Point mutations in a nanobody against Chryseobacterium Immunity protein 8

Target, Immunity protein 8: MKDCQFELYNLKTDHLNIIITFSIEDKIVIYGCEIGDVVRKITGNFDYEYYLTINRLNLIQLKLMKGLKSFEELKEFFIKNFSGENCIEEVKKFCFQNFIRYEFSVWR

Starting nanobody (VHH): EVQLLESGGGEVQPGGSLRLSCAASGFELSLFNSSWYRQAPGKQREWVSVIKIDDTIEYAESVKGRFTISRDNAKNTLYLQMSSLRAEDTAVYYCTSSLVGLLQSLSGGAYWGQGTLVTVKP

Predicted starting complex, target first:
């Protein structure tokens, strides 16, 4: 399958499933999907999908600021710093604190 | 209305045991991560233990082997069984519950109880 997607969080239970992955090309795309009865209680729908994107120019800024020179360094940086149940909010906080712009969208 | 209500605190001798309870209403504990925190007078609030939605259990190093967290889904109640109590365990104990993922933000954050006092005599 595709080798360019990497896992940040995976939860599998009877009432809530969450998968959050990211991909690296000339930009970072984080995809999240939350499904289950708990999602319906909060959002009104059984699923909730979203994307967080750090575009090419902002990814270049991030790499320079953190001294990340290779694909593997960038991948390891994201996995080390943003894996876990709160990863989307941690990425948003990191970007805000470091003046890195991102786009966040909820998919219908 | 969402509520968490702790009970079971009291005075105990060193080496003694107590069982704290946290009754939840307005939501199902089994769908949340639920934790115990404690705060000694004049100190920062400190994490004690968590039981997660996937039934993963974790403890702070200072309480491992002495405290046991559990959840009774039929009673919608979280428990903390404390044994081998020490003076340093004296604190107000709080239960808390939260969702994970972006649902936590959408739901307005974590729920907290009002606390129950545990005093271990010197």

Every structure and binding outcome here is a prediction drawn from a modeled interface, not a measurement. Residues are numbered sequentially along each chain, without an antibody scheme.

The site combined a hydrophobic surface, built from the target's helices and strands, with several glutamates. In the binder's CDR3, L99, L102, L103 and L106 covered target residues including L16, V38, I42, Y48, Y50 and F104, while the loop's backbone hydrogen-bonded to target E34 and E85. CDR1 reached target H15, V38 and E85, and CDR2 rested on target L11 and L16. Each trial made one mutation in the current lead, the best design up to that point.

Trial 1. Variant L31->Y, in CDR1, gave a predicted gain in affinity. Leucine had packed against target H15 and V38, and tyrosine kept both while also reaching K41. The larger ring probably covered more of this surface. The variant became the current lead.

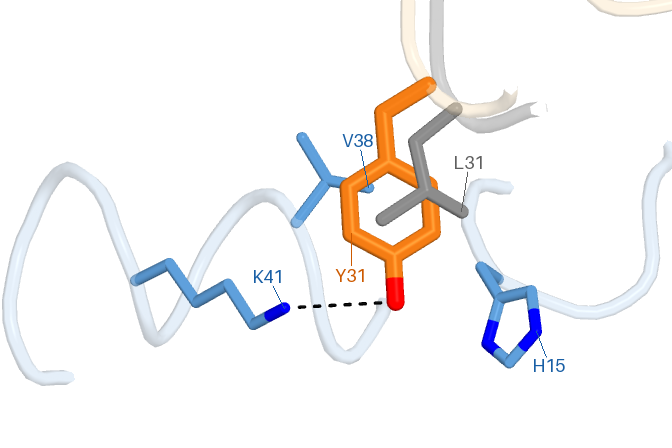
L31->Y with target H15, V38 and K41, showing the old side chain in gray, the new one in orange and target residues in blue. Only one of the repeated predictions is pictured each time, with dashes for its possible hydrogen bonds; the discussion ignores those that don't recur across predictions.

Trial 2. Q104->P, placed in CDR3, shifted predicted binding sharply for the worse. Glutamine had only grazed target N86, yet the variant could not be placed reliably on the target. Proline restricts the backbone and removes its amide hydrogen, which may have distorted the loop. Q104 was retained.

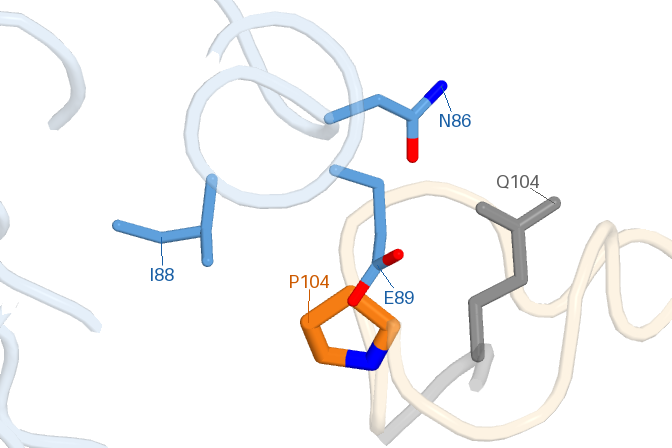
Q104->P laid onto the earlier design's pose, with target N86, I88 and E89.

Trial 3. The binder with L103->R in CDR3 was expected to bind far less avidly than the current lead. Leucine had sat among target L16, V38, V39 and I42, and arginine yielded no dependable binding mode. Burying a charge in this aliphatic patch was probably too costly. L103 stayed.

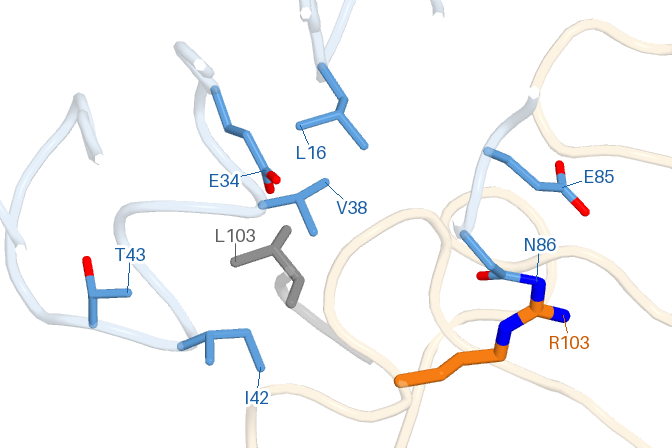
L103->R overlaid on the earlier design's pose, with target residues including L16, V38 and I42.

Trial 4. Carrying I53->W in CDR2, the modeled complex appeared much less stable. Isoleucine had rested on target strand residues L11 and L16, whereas tryptophan gave no convincing bound arrangement. Although hydrophobic, the indole may have been too bulky there. The mutation was dropped.

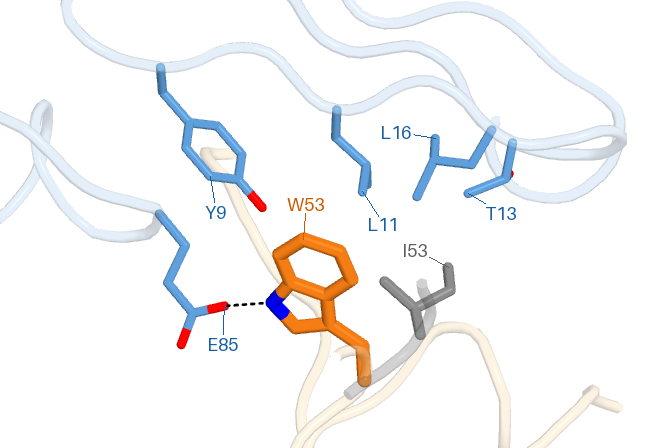
I53->W with target Y9, L11, T13, L16 and E85.

Trial 5. Variant K52->H, in CDR2, showed a loss in computed affinity. Both side chains only brushed target E85, so the contacts did not explain the result. Histidine is mostly neutral and may have given up a longer-range attraction to the glutamate. K52 was kept.

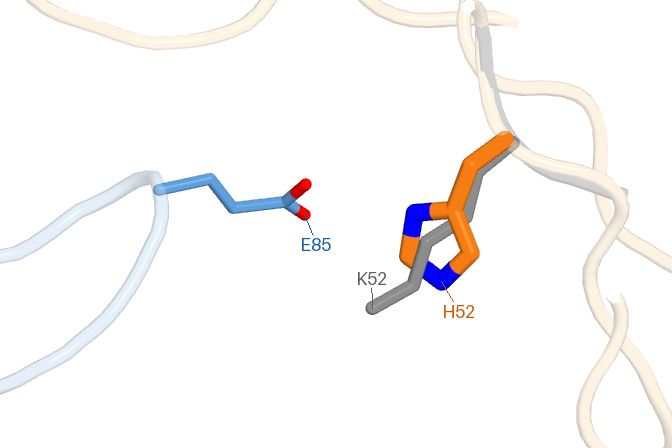
K52->H with target E85.

Trial 6. S105->G, introduced into CDR3, shifted predicted binding unfavorably. Serine had hydrogen-bonded to and packed against target E89, while glycine made no lasting contact. Binder L106 gained contact with target I42, but binder G101 lost its backbone bond to target E85, and binder L103 left target L16. A missing hydroxyl and a looser loop could both have contributed. S105 stayed.

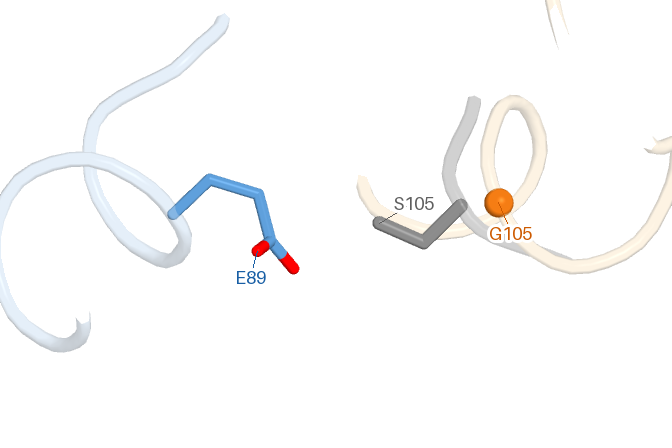
S105->G with target E89.

Trial 7. With L99->I in CDR3, the binder was predicted to hold the target far less avidly. Leucine had lain against target I42, but its isomer left the binding mode uncertain. Isoleucine branches next to the backbone, suggesting a problem of shape rather than hydrophobicity. The current lead was unchanged.

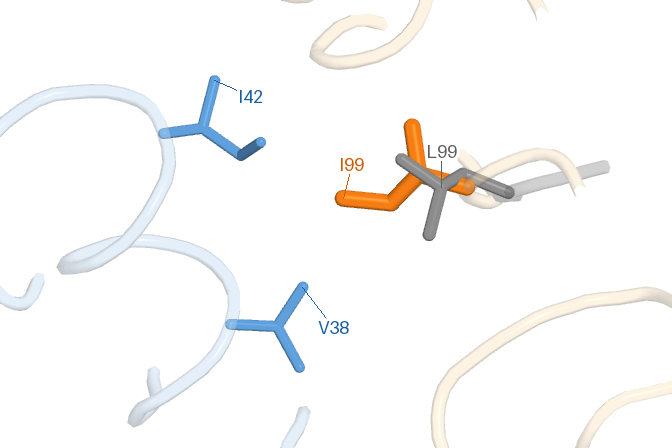
L99->I with target V38 and I42.

Trial 8. Carrying S107->W in CDR3, the computed complex appeared less stable than the current lead. Serine had scarcely reached target I42. Tryptophan packed against it, but binder L103 lost contact with target L16, so the ring may have made room for itself at its neighbor's expense. S107 was retained.

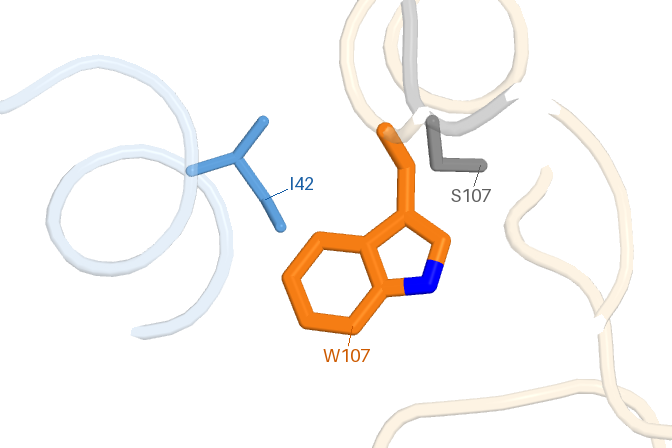
S107->W with target I42.

Trial 9. Variant L102->M, in CDR3, brought a gain in predicted affinity. Like leucine in the current lead, methionine packed against target Y48, Y50, I88 and F104 and made a backbone hydrogen bond to E34. These unchanged partners did not explain the gain, though a flexible, unbranched chain with a polarizable sulfur may have fitted the aromatic pocket better. M102 joined Y31 in the current lead.

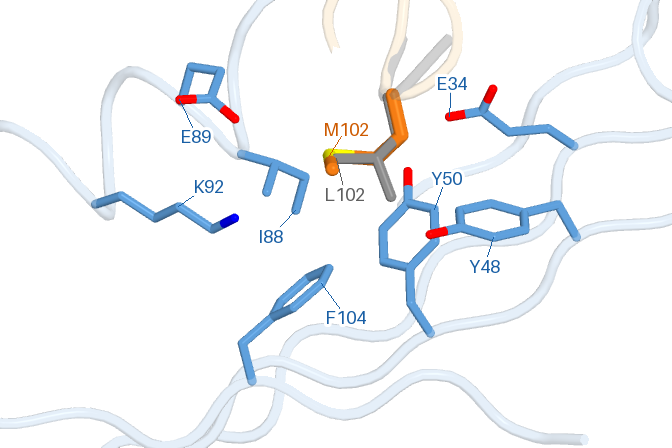
L102->M with target residues including E34, Y48, Y50, I88 and F104.

Trial 10. M102->Y, placed in the current lead, moved predicted binding in an unfavorable direction. Tyrosine preserved methionine's pocket contacts and backbone bond, and added a hydrogen bond to target K92. That bond apparently did not repay the cost of fitting a rigid ring. M102 was kept.

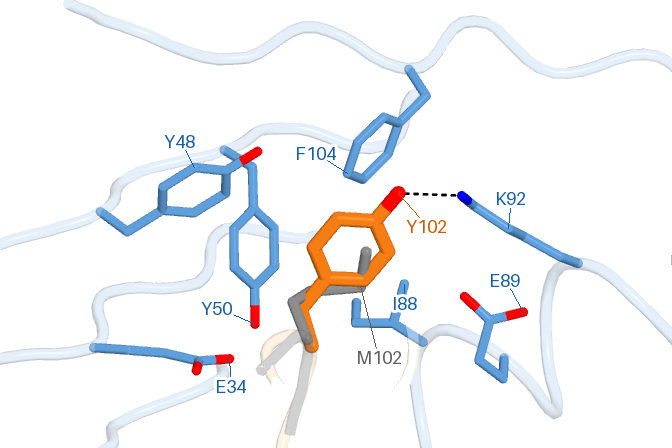
M102->Y with target residues including Y48, Y50, K92 and F104.

Trial 11. The binder with S105->G, now alongside M102, was expected to bind less avidly. The hydrogen bond to target E89 again disappeared, this time with no contact changes elsewhere, which suggested that the serine mattered in its own right. The mutation was discarded.

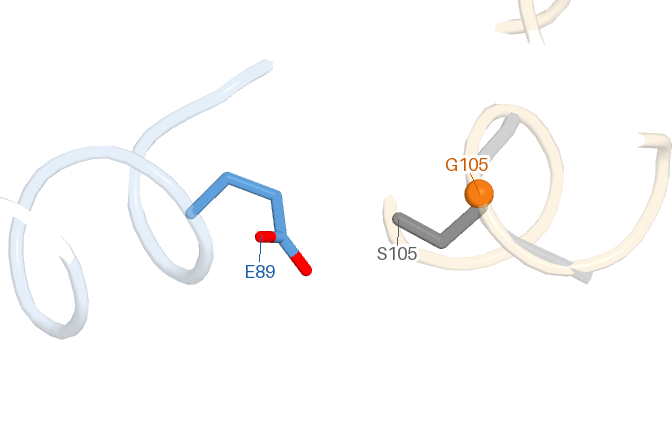
S105->G shown beside target E89.

Trial 12. Carrying Y31->W in CDR1, the modeled complex appeared more stable. In the current lead, tyrosine had packed against only target H15 and V38, whereas tryptophan covered these along with D37 and K41. The broader ring probably spanned more of the target helix. W31 was carried forward with M102.

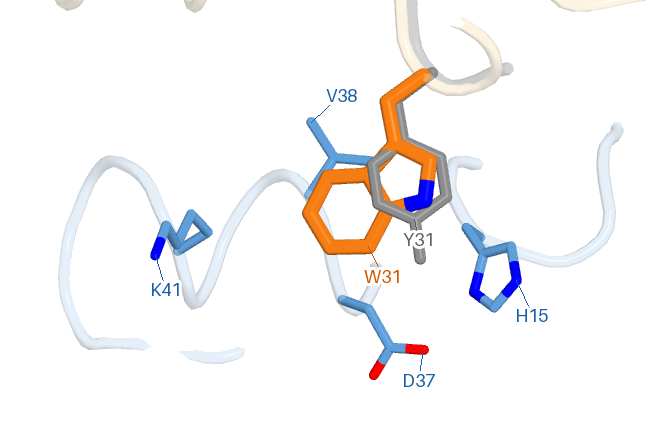
Y31->W with target H15, D37, V38 and K41.

Trial 13. Variant M102->Y, repeated with W31 present, gave a predicted loss in affinity. Tyrosine again kept the pocket contacts and bonded to target K92. Binder L103 gained a backbone hydrogen bond to target E34 but lost target L16, and binder S105 gained packing against target E89. The added contacts seemingly could not offset a poorer fit, and M102 stayed.

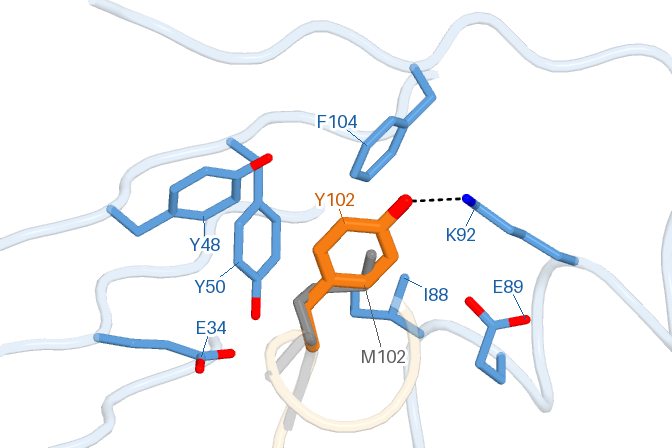
M102->Y with target residues including E34, Y48, Y50, E89 and K92.

Trial 14. L99->V, placed in CDR3, weakened predicted binding severely. Valine still met target I42, as leucine had, but binder L103 lost its contact with target L16. Together with the isoleucine result, this suggested that branching beside the backbone disturbed how the loop sat. L99 was retained.

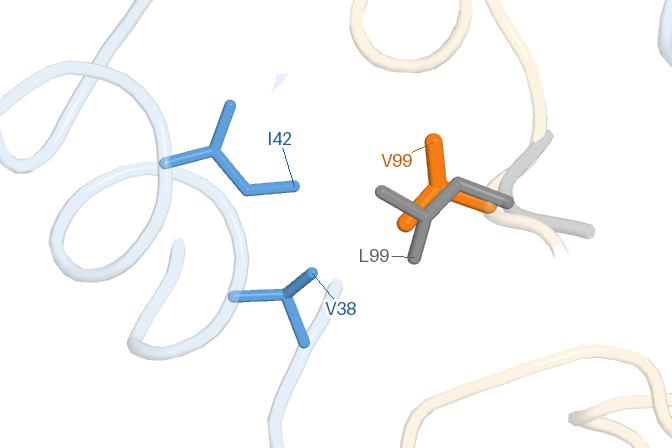
L99->V with target V38 and I42.

Trial 15. The binder with M102->S was predicted to bind less avidly than the current lead. Serine kept the backbone bond to target E34 and added a side-chain bond to it, while binder K52 formed a salt bridge with target E85. However, serine reached only target Y48 and Y50, losing I88 and F104. An underfilled pocket probably outweighed the polar gains. M102 was kept.

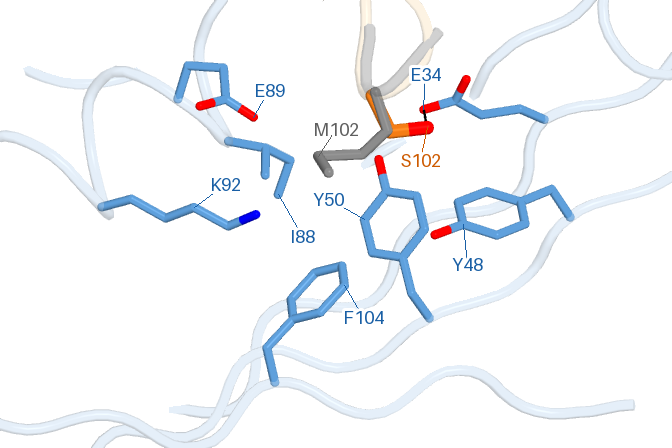
M102->S with target residues including E34, Y48, Y50, I88 and F104.

Trial 16. With L106->G in CDR3, the computed complex appeared far less stable. Leucine had leaned on target Y48, and the glycine variant had no well-defined position on the target. Lost hydrophobic cover and added backbone freedom were both plausible causes. The current lead stood.

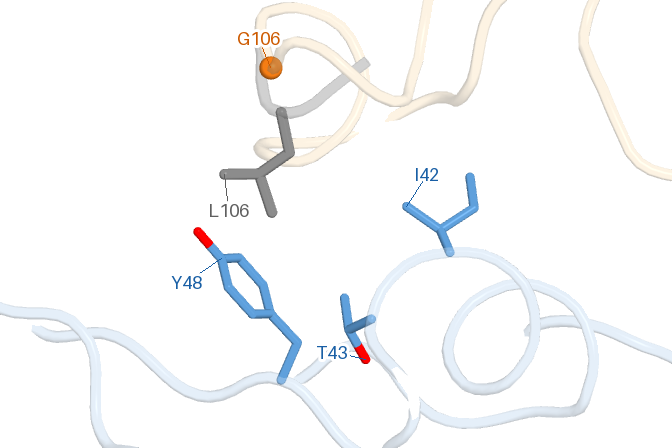
L106->G with target I42, T43 and Y48.

Trial 17. Variant L103->D, in CDR3, produced a large loss in predicted affinity. Leucine had contacted target L16, V38, V39 and I42, but no credible complex emerged with aspartate. As with arginine, the likely cause was a charge in a nonpolar patch. L103 stayed.

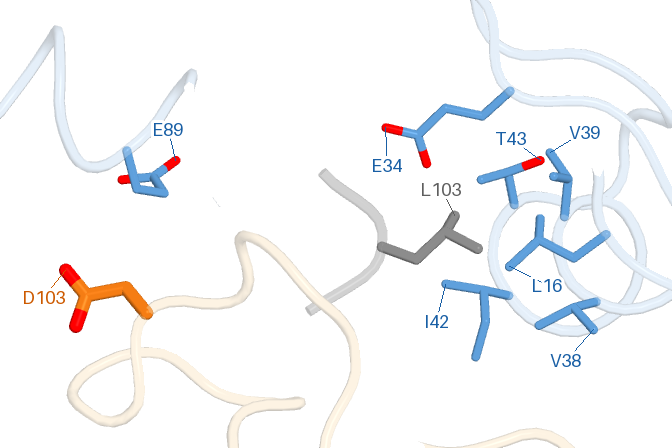
L103->D laid onto the earlier design's pose, with target residues including L16, V38, V39 and I42.

Trial 18. W31->S, placed in CDR1, shifted computed binding unfavorably. Tryptophan's packing on target H15, D37, V38 and K41 shrank to glancing contact with H15 and V38, and binder D54 lost target L11. This fitted a preference for a broad side chain here. W31 was retained.

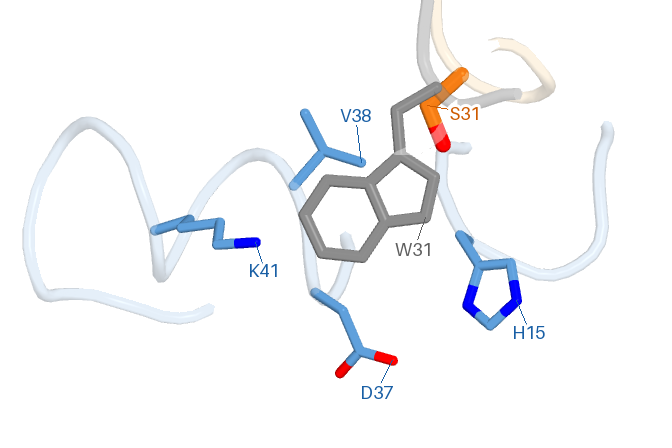
W31->S with target H15, D37, V38 and K41.

Trial 19. The binder with M102->W was expected to bind far less avidly. Tryptophan kept the backbone bond to target E34 and the packing against Y48, Y50 and F104, but exchanged target I88 for target V106. Binder L103 also lost target L16 and V38, suggesting that an oversized ring had displaced its neighbor. The mutation was dropped.

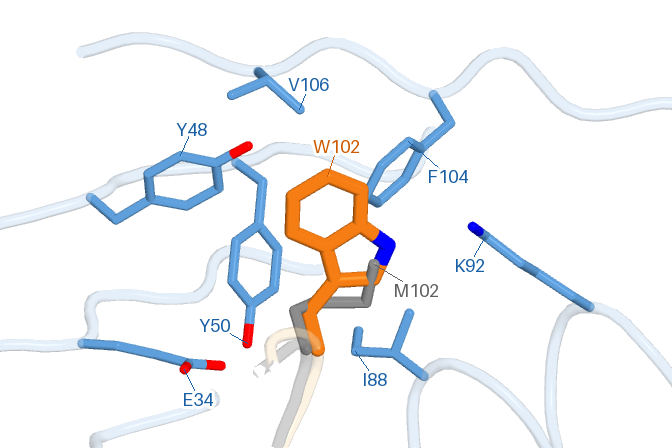
M102->W with target residues including Y48, Y50, I88, F104 and V106.

The best design overall differed from the start by L31->W and L102->M. It ranked far above the start in predicted binding, and its interface was modeled with moderate confidence.

Final nanobody: EVQLLESGGGEVQPGGSLRLSCAASGFELSWFNSSWYRQAPGKQREWVSVIKIDDTIEYAESVKGRFTISRDNAKNTLYLQMSSLRAEDTAVYYCTSSLVGMLQSLSGGAYWGQGTLVTVKP

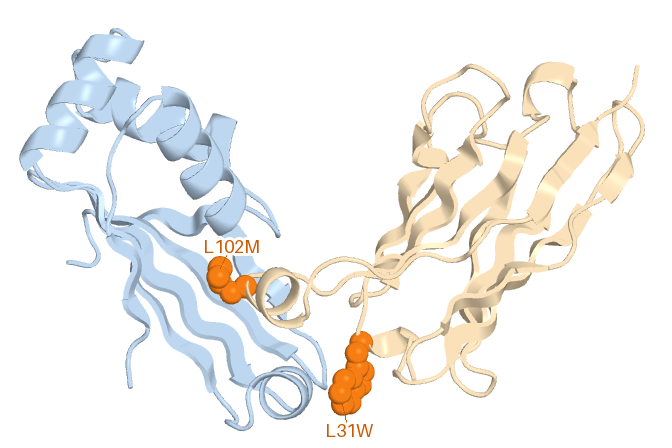
The whole final complex, with the target in pale blue, the binder in pale orange and the side chains that differ from the start as orange spheres.

Against this target, the predictions favored a hydrophobic CDR3 of closely matched shape. Binder position 102 did best with flexible methionine in the pocket formed by target Y48, Y50, I88 and F104, ahead of leucine, serine and the aromatic residues tried. Leucine was preferred at binder position 103 against target L16, V38, V39 and I42, at 99 against target I42, and at 106 against target Y48. Outside CDR3, the models favored a broad aromatic ring at 31, isoleucine over tryptophan at 53, and lysine over histidine at 52. Hydrogen bonds completed the interface, from binder S105 to target E89, from binder N33 and the G101 backbone to target E85, and from the backbone of binder M102 to target E34.

The predictions argued against a charge at binder position 103, branching beside the backbone at 99, proline at 104, glycine at 105 or 106, and tryptophan at 53, 102 or 107. At position 102 in particular, they favored a well-fitting nonpolar side chain over one that offered an extra hydrogen bond.